The antibody Fv studied here covers a helical surface of a rubrerythrin diiron-binding domain-containing protein from Planctomycetota. Acidic and basic side chains line this surface, interspersed with small polar and hydrophobic ones.

Target sequence: MAKITQQDKDKIIGEFETMKSFEESARDLYLKISSEPSVENQRIKNTFAVIAKDEQRHAEIVQKIINIISNAL

Starting design: VH: QVQLVQSGAEVKKPGASVKVSCKASGYTFTHHYLHWVRQAPGQGLEWVGWIFPFFGLTFYAQKFRGRVTMTRDTSISTAYMELSRLRSDDTAVYYCARLIIIGASVRVDRYPWGRGTLVTVSS VL: QAVLTQPPSVSGAPGQRVTISCTGSSSNFDDDYYVHWYQQLPGTAPKLLIYENSNRPSGVPDRFSGSKSGTSASLAITGLQAEDEADYYCQSKLWTTSTTVFGGGTQLTVL

This is the structural model for those sequences.
């Protein structure tokens, strides 16, 4: 196997962009729950806010992977 | 090539509803956020909301809650924005767009805007 | 709610340098967030000009540059040309909510 084609590189980047989008959608779901007025339990709201931060960090990590792949070859 | 193609201009009377469409091509429609942004004549850009089509998950700017509904038909890769109880200050160009929210891909051509749909609300 | 404040207008002569500021609230964030800039030529949809504070997409001239410090961001245009006459918007996201926000826009006039 000589080199990764641009087509191969674009396909791999597309897969990580999909992963990032789903991490972002999970964060947004948890943020929605954490700010929902009908959810009265503050511990539940705080937990979802914390989990949303985790999903944010996961999306950022995936973006770093995309940047590495884009720049390296 | 990623493209967003919007429906044509609309003229509506106050109190009516309008439904604008946005057909996506060149990417997996269900896997990426689609945003709606409007611009009244001579005014700036105003974010209306987004949809994540895979789940049909939506989030609306507070100004539009209760009047806007965003939906999609995944079988034809098309998103819709419906705005009800129209008033004259809803006159604007309505754009659909893939916005960069957290971290940008180096492939910025994957984040296009539609050409816009003019909605005119007049008596 | 975060608000992004831009000057309503700026102007410059051909060949000069202009800057456009974008100032946000600092009070509601655990982390800094990214600022993006859009150019809107008359009668057209906005076009991404600068992303993630300072990065230029392919095809954007290097006379456009961006920077961000704290809650303030700046777009600089050097070697000003007539075709730069446009509206410019900053955009950012509050990570603690599911919203995004645009600045009010800045009309650039080339004299």
């Amino acid at each position: 196997m000589a080199k990764i084609t641009q087509q191969d590189k674009d396909k791999i980047i597309g897969e990580f962009e999909t992963m990032k989008s789903f991490e972002e959608s999970a964060r947004d779901l948890y943020l929605k729950i954490s700010s929902e007025p009908s959810v009265e339990n503050q511990r539940i709201k705080n937990t979802f806010a914390v989990i949303a931060k985790d999903e944010q960090r996961h999306a950022e990590i995936v973006q770093k992977i995309i940047n590495i792949i884009s720049n390296a070859l | 090539q990623v493209q967003l193609v919007q429906s044509g201009a609309e003229v509506k009377k106050p109190g009516a509803s309008v439904k604008v469409s946005c057909k996506a091509s060149g990417y997996t429609f269900t896997h990426h956020y689609l945003h709606w942004v409007r611009q009244a004549p001579g005014q700036g850009l105003e974010w209306v909301g987004w949809i994540f089509p895979f789940f049909g998950l939506t989030f609306y700017a507070q100004k539009f809650r209760g009047r806007v509904t965003m939906t999609r038909d995944t079988s034809i890769s098309t998103a819709y924005m419906e705005l009800s109880r129209l008033r004259s200050d809803d006159t604007a160009v309505y754009y659909c767009a893939r916005l960069i929210i957290i971290g940008a891909s180096v492939r910025v051509d994957r984040y296009p805007w539609g050409r816009g749909t003019l909605v005119t609300v007049s008596s | 709610q975060a608000v992004l404040t831009q000057p309503p207008s700026v102007s410059g002569a051909p060949g000069q340098r202009v800057t456009i500021s974008c100032t946000g609230s600092s009070s509601n964030f655990d982390d800094d967030y990214y600022v993006h800039w859009y150019q809107q030529l008359p009668g057209t949809a906005p076009k991404l000009l600068i992303y993630e504070n300072s990065n230029r997409p392919s095809g954007v001239p290097d006379r456009f540059s961006g920077s961000k410090s704290g809650t303030s961001a700046s777009l600089a245009i050097t070697g000003l040309q007539a075709e730069d006459e446009a509206d410019y918007y900053c955009q950012s996201k509050l990570w603690t909510t599911s919203t995004t926000v645009f600045g009010g826009g800045t009309q650039l006039t080339v004299l």

Residues are numbered sequentially along each chain, not by an antibody scheme. Every structure, and every gain, loss or lack of change, is a computed estimate rather than a measurement. Each variant is built on the running best, initially the starting design, and compared with it.

Problem: What does heavy-chain Leu57Lys, in CDR-H2, do to the interaction?

Solution: The modelled interaction gets much weaker. Leu57 rests against target Leu29, whereas the lysine variant cannot be placed reliably on the target. A charged side chain probably suits this hydrophobic contact poorly. The starting design remains the running best.

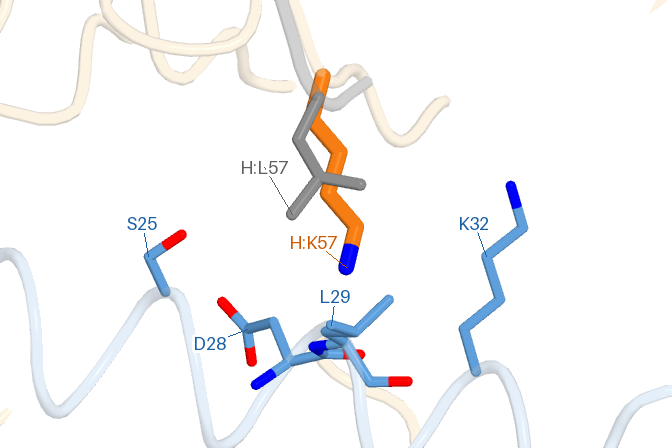
Heavy-chain Leu57Lys, with the old side chain in gray, the new one in orange, and target Ser25, Asp28, Leu29 and Lys32 in blue. These views use one predicted model apiece and draw its polar contacts as dashes; only those that persist from model to model count as bonds in the text.

Problem: How does heavy-chain Arg110Tyr, in CDR-H3, fare?

Solution: Predicted strength stays about the same. Arginine forms a salt bridge with target Glu17, while tyrosine only grazes target Asp10. Elsewhere, heavy-chain Ile102 gains packing against target Glu24. The salt bridge may be dispensable, or the new packing may offset its loss. Arg110 stays.

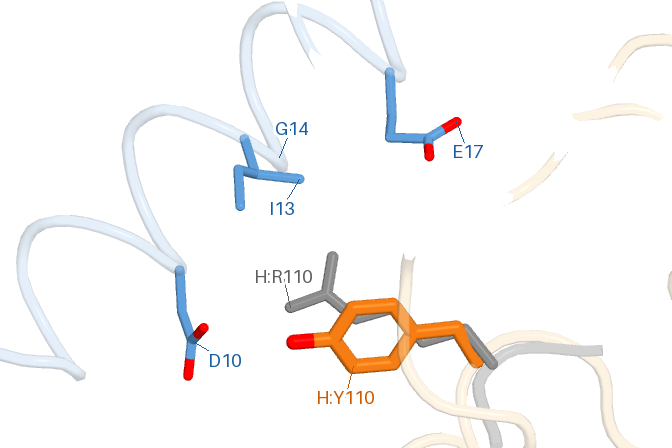
Heavy-chain Arg110Tyr with target Asp10, Ile13, Gly14 and Glu17.

Problem: What follows from heavy-chain Ile102Ser, also in CDR-H3?

Solution: The modelled interaction gets stronger, and this variant becomes the running best. Isoleucine only brushes target Lys20 and Gln63. Serine hydrogen-bonds to target Glu24 and, through its backbone, to Lys20, so a small polar residue seems better suited to these charged neighbours. The pose also shifts: heavy-chain Leu57 gains packing with target Lys32, while heavy-chain Phe55 loses it with target Phe22, and light-chain Trp95 with target Lys53.

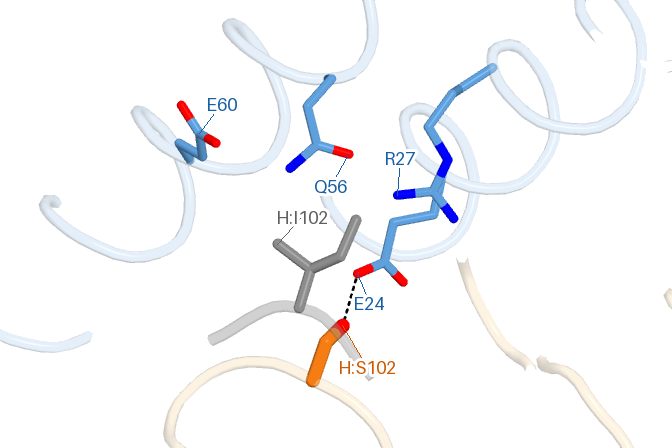
Heavy-chain Ile102Ser with target Glu24, Arg27, Gln56 and Glu60.

Problem: What is the effect of light-chain Ser98Gly, in CDR-L3?

Solution: A much weaker modelled interaction results, so serine is retained. It hydrogen-bonds to target Arg27 and Asp28, and with glycine no dependable pose emerges. Losing the hydroxyl, loosening the loop, or both could be responsible.

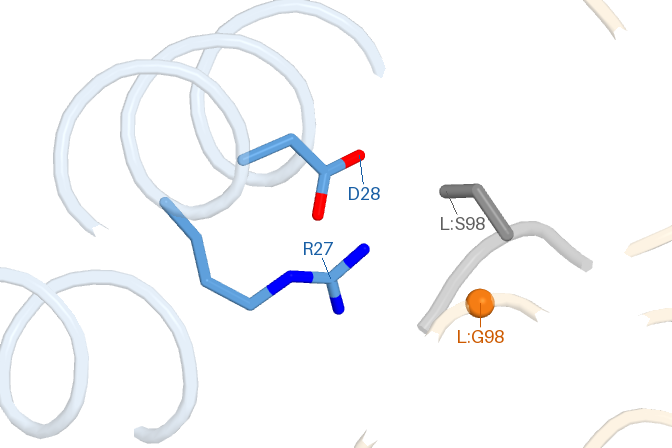
Light-chain Ser98Gly with target Arg27 and Asp28.

Problem: How does the design respond to heavy-chain Tyr33Val, in CDR-H1?

Solution: The modelled interaction weakens sharply, and the mutation is dropped. Tyrosine lies against target Glu24 and Ser25, hydrogen-bonds to their backbone, and also bonds to target Asp28. The valine variant has no trustworthy placement, plausibly because a short, nonpolar side chain offers neither the reach nor the hydroxyl.

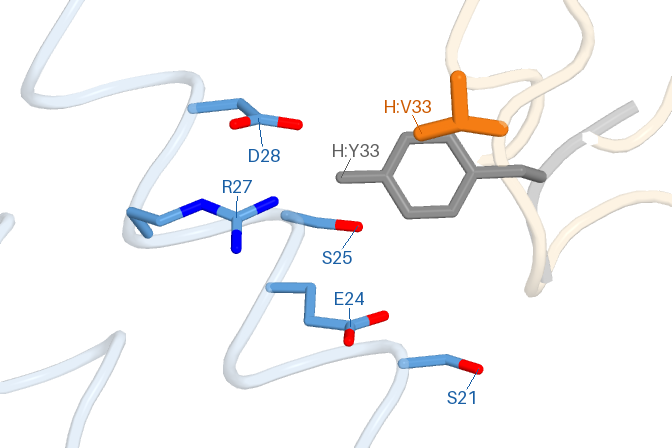
Heavy-chain Tyr33Val with target Ser21, Glu24, Ser25, Arg27 and Asp28.

Problem: What happens with heavy-chain Phe52Leu, in CDR-H2?

Solution: The interaction is predicted to be far weaker. The phenylalanine ring covers target Ser21, Phe22 and Ser25, and with leucine the docking becomes uncertain. Hydrophobicity alone appears insufficient where a broad, flat ring can lie along the helix. Phe52 is kept.

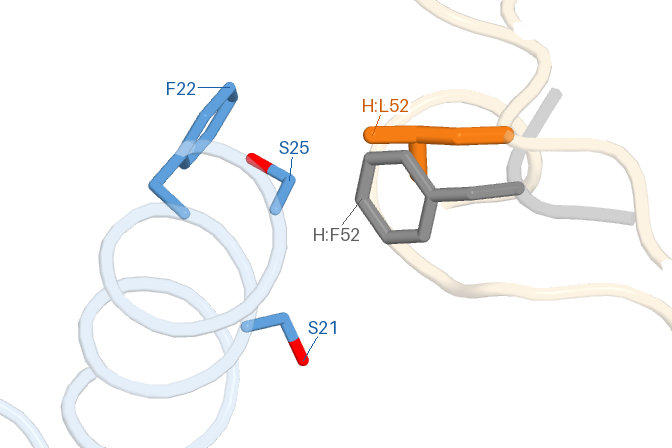
Heavy-chain Phe52Leu with target Ser21, Phe22 and Ser25.

Problem: How does heavy-chain His32Arg, in CDR-H1, compare with the running best?

Solution: It strengthens the modelled interaction and is carried forward. Histidine packs against and hydrogen-bonds to target Thr18. Arginine keeps those contacts, adds packing against target Glu17, and hydrogen-bonds to the backbone of target Gly14. Its length and its guanidinium group probably let it engage more of the helix.

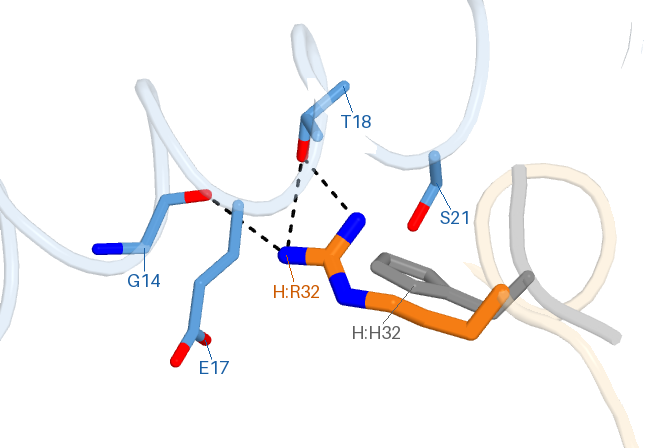
Heavy-chain His32Arg with target Gly14, Glu17, Thr18 and Ser21.

Problem: What comes of combining heavy-chain Tyr33Pro, in CDR-H1, with heavy-chain Trp50Glu, in CDR-H2?

Solution: Together they make the modelled interaction much weaker, and neither is kept. Tyr33 bonds to target Asp28 and Trp50 leans on it, but the double variant yields no convincing complex. Proline removes tyrosine's hydrogen bonds and glutamate could repel Asp28, although their effects cannot be separated.

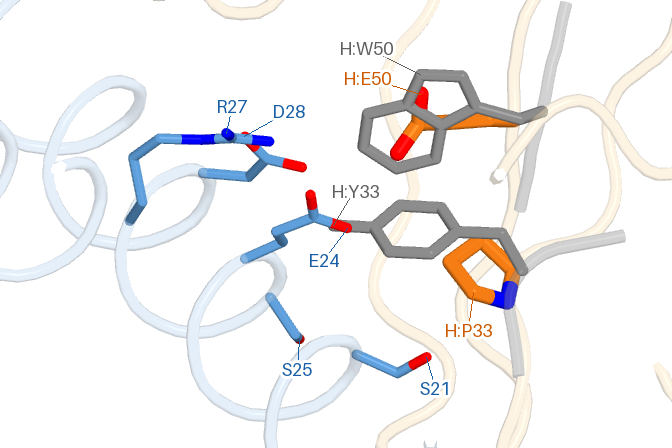
Heavy-chain Tyr33Pro and Trp50Glu with target Ser21, Glu24, Ser25, Arg27 and Asp28.

Problem: What does light-chain Thr96Tyr, in CDR-L3, do?

Solution: The modelled interaction is essentially unchanged. Threonine skims target Arg27, and tyrosine makes only glancing contact with Arg27 and target Leu31, suggesting a peripheral position. A hydrogen bond from heavy-chain Ser102 to target Glu24 reappears without evident benefit. Thr96 stays.

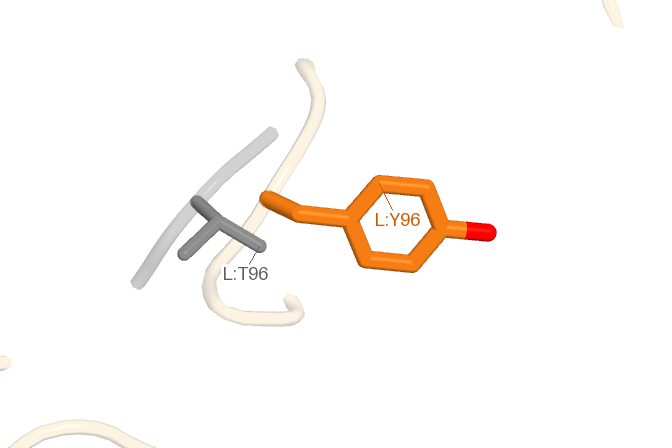
Light-chain Thr96Tyr, with no target residue near enough to be drawn.

Problem: How does heavy-chain Ala104Ser, in CDR-H3, turn out?

Solution: The modelled interaction gets weaker, so alanine remains. Alanine lightly touches target Glu17 and Gln63, whereas serine hydrogen-bonds to target Ser70. These contacts do not explain the decline, a reminder that an added hydrogen bond need not be a net gain.

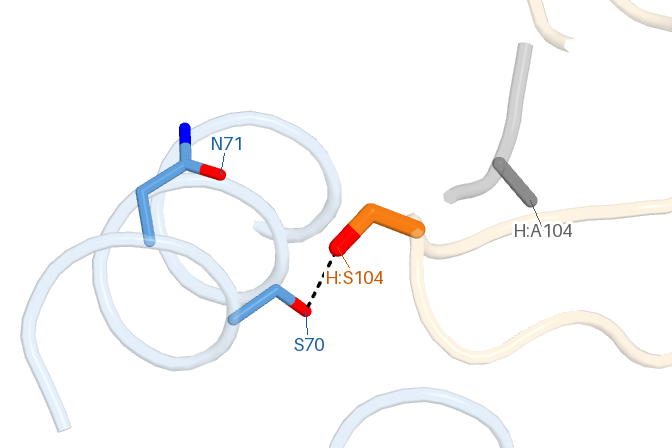
Heavy-chain Ala104Ser, with the old binder laid onto the new pose, beside target Ser70 and Asn71.

Problem: What results from heavy-chain Phe55Asn, in CDR-H2, together with heavy-chain Arg110Glu, in CDR-H3?

Solution: Predicted strength falls steeply, and both mutations are discarded. Phe55 sits against target Ser25, but asparagine finds no lasting contact. Arg110 by now only grazes target Asp10 and Gly14, while glutamate brings a negative charge near target Glu17. Lost packing and repulsion may each contribute.

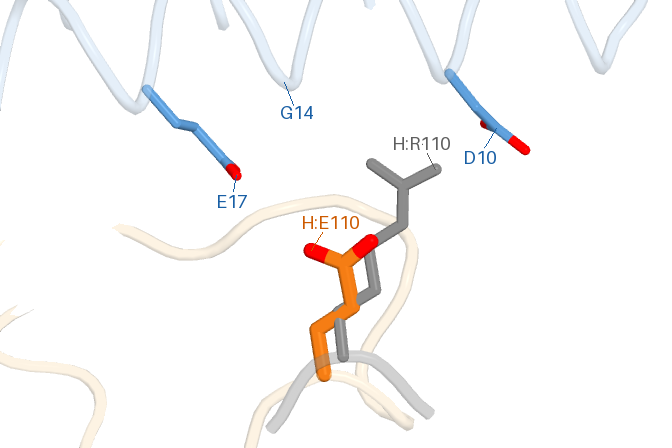
Heavy-chain Arg110Glu with target Asp10, Gly14 and Glu17.

Problem: What is the outcome of heavy-chain Tyr33Phe, in CDR-H1?

Solution: The modelled interaction becomes far weaker. Phenylalanine still lies against target Glu24 and Ser25, but the hydrogen bonds to their backbone and to target Asp28 vanish, pointing to the hydroxyl as crucial. Elsewhere, heavy-chain Ser102 gains contacts with target Glu17, while heavy-chain Phe55 and Leu57 lose packing with target Ser25 and Asp28, respectively. Tyrosine is retained.

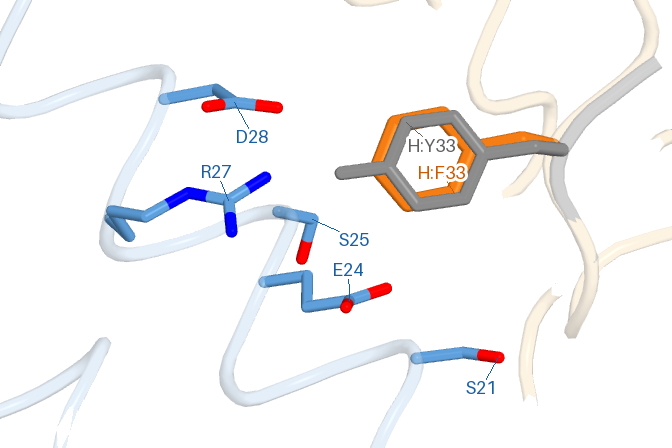
Heavy-chain Tyr33Phe with target Ser21, Glu24, Ser25, Arg27 and Asp28.

Problem: How does light-chain Ser98Thr, in CDR-L3, fare?

Solution: The modelled interaction holds about level, and serine stays. In the running best it hydrogen-bonds to target Arg27, whereas threonine bonds to target Asp28. Set beside the glycine result, this suggests that either small hydroxyl-bearing side chain can serve.

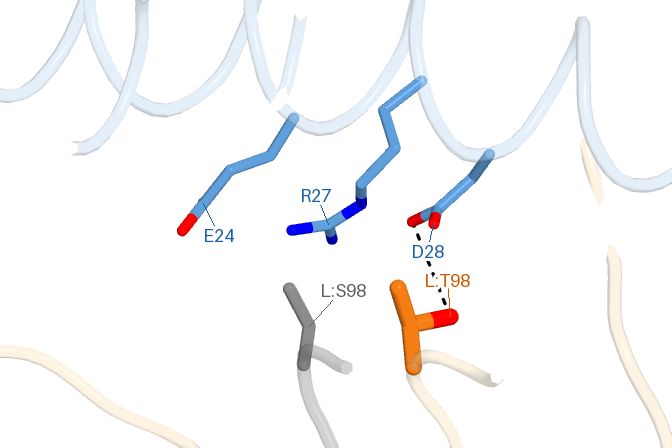
Light-chain Ser98Thr with target Glu24, Arg27 and Asp28.

Problem: What happens when heavy-chain Thr30Ala, in CDR-H1, accompanies heavy-chain Ile101Gly, in CDR-H3?

Solution: The modelled interaction gets stronger, and both mutations join the running best. Thr30 only brushes target Phe22, and alanine has no persistent target contact. Neither does isoleucine or glycine at position 101. These contacts do not explain the gain. Altered loop shape is one possibility, and neither mutation can be credited alone.

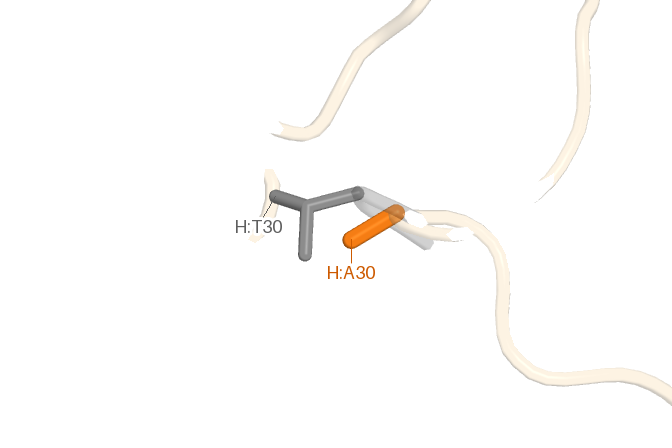
Heavy-chain Thr30Ala, with no target residue near enough to be drawn.

Problem: What follows from heavy-chain Phe52Thr, in CDR-H2?

Solution: The variant has a much weaker modelled interaction and is set aside. The ring's packing across target Ser21, Phe22 and Ser25 shrinks to a faint touch on Ser25. As with leucine, a smaller, nonaromatic side chain apparently cannot cover this patch.

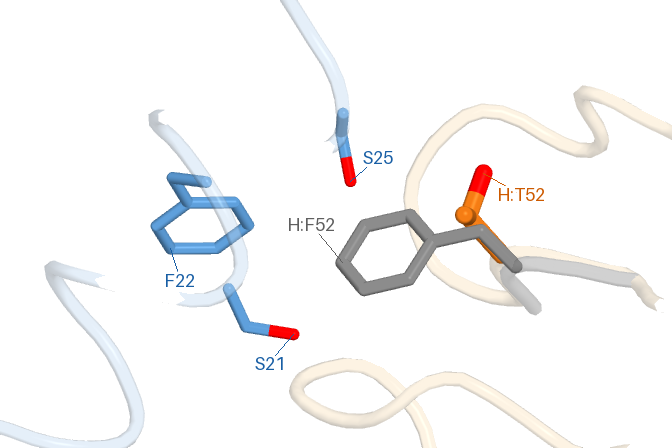
Heavy-chain Phe52Thr with target Ser21, Phe22 and Ser25.

Problem: How does the design respond to heavy-chain Leu57Asp, in CDR-H2?

Solution: Its modelled interaction weakens greatly, so leucine is kept. Leucine packs against target Asp28 and Leu29, while aspartate scarcely reaches target Ser25. Heavy-chain Tyr33 also loses its packing with Ser25, and heavy-chain Thr58 its backbone hydrogen bond to target Lys32. Repulsion from Asp28 may contribute, but since lysine also fares badly, lost hydrophobic packing is the likelier shared cause.

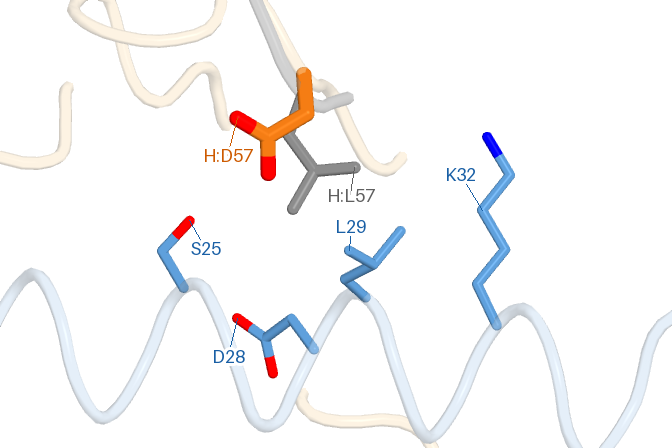
Heavy-chain Leu57Asp with target Ser25, Asp28, Leu29 and Lys32.

Problem: What is the effect of heavy-chain Tyr33His, in CDR-H1?

Solution: A far weaker interaction is predicted, and tyrosine stays. With histidine, the binder's placement is unresolved. Although aromatic and polar, histidine is probably too short to reproduce tyrosine's hydrogen bonds to target Asp28 and the backbone of target Glu24 and Ser25.

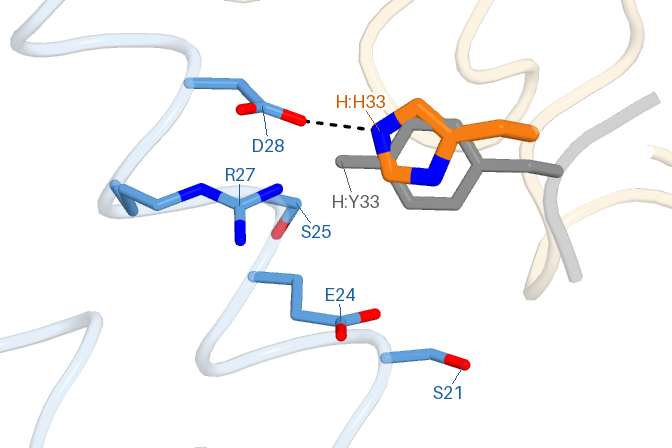
Heavy-chain Tyr33His with target Ser21, Glu24, Ser25, Arg27 and Asp28.

Problem: How does heavy-chain Arg32Lys, in CDR-H1, compare with the running best?

Solution: The modelled interaction gets weaker, and arginine remains. Arginine now forms a salt bridge with target Glu17, alongside its packing and its hydrogen bonds to target Thr18 and the Gly14 backbone. Lysine merely skims target Glu17, Thr18 and Ser21. Positive charge alone seems insufficient without the guanidinium group's spread of hydrogen-bond donors.

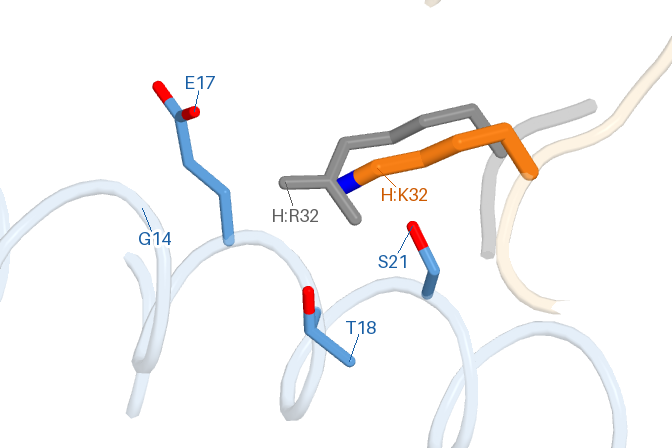
Heavy-chain Arg32Lys with target Gly14, Glu17, Thr18 and Ser21.

The best design overall carries heavy-chain Thr30Ala, His32Arg, Ile101Gly and Ile102Ser, with the light chain unchanged. Its modelled interaction is much stronger than that of the starting design, and its interface is predicted with confidence.

Final design: VH: QVQLVQSGAEVKKPGASVKVSCKASGYTFAHRYLHWVRQAPGQGLEWVGWIFPFFGLTFYAQKFRGRVTMTRDTSISTAYMELSRLRSDDTAVYYCARLIGSGASVRVDRYPWGRGTLVTVSS VL: QAVLTQPPSVSGAPGQRVTISCTGSSSNFDDDYYVHWYQQLPGTAPKLLIYENSNRPSGVPDRFSGSKSGTSASLAITGLQAEDEADYYCQSKLWTTSTTVFGGGTQLTVL

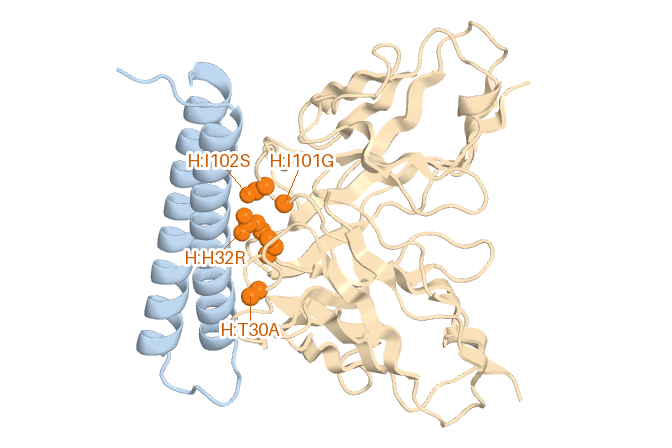
The whole final complex, with the target in pale blue, the binder in pale orange, and side chains that differ from the start as orange spheres.

Against this target, the predictions favor an aromatic and hydrophobic core over the helix from target Ser21 to Leu29. Heavy-chain position 33 calls for tyrosine, with both ring and hydroxyl, position 52 for a broad ring such as phenylalanine, and position 57 for a nonpolar side chain such as leucine. Heavy-chain His31, Trp50, Phe54 and Phe55 add packing, though no variant tests them individually.

Around that core, the predictions favor arginine at heavy-chain 32, facing target Gly14, Glu17 and Thr18, and serine or threonine at light-chain 98. Serine is preferred to isoleucine at heavy-chain 102, although its hydrogen bonds do not persist in the final model, where CDR-H3 meets the target through Ala104, Val106 and Arg107. Heavy-chain Ala30 and Gly101 are supported only as a pair.

The predictions disfavor trimming the aromatic side chains at heavy-chain 33 or 52, either charge at heavy-chain 57, lysine in place of heavy-chain Arg32, serine at heavy-chain 104 and glycine at light-chain 98. Acidic residues beside target Glu17 or Asp28 also look unfavorable, although that evidence comes partly from paired mutations.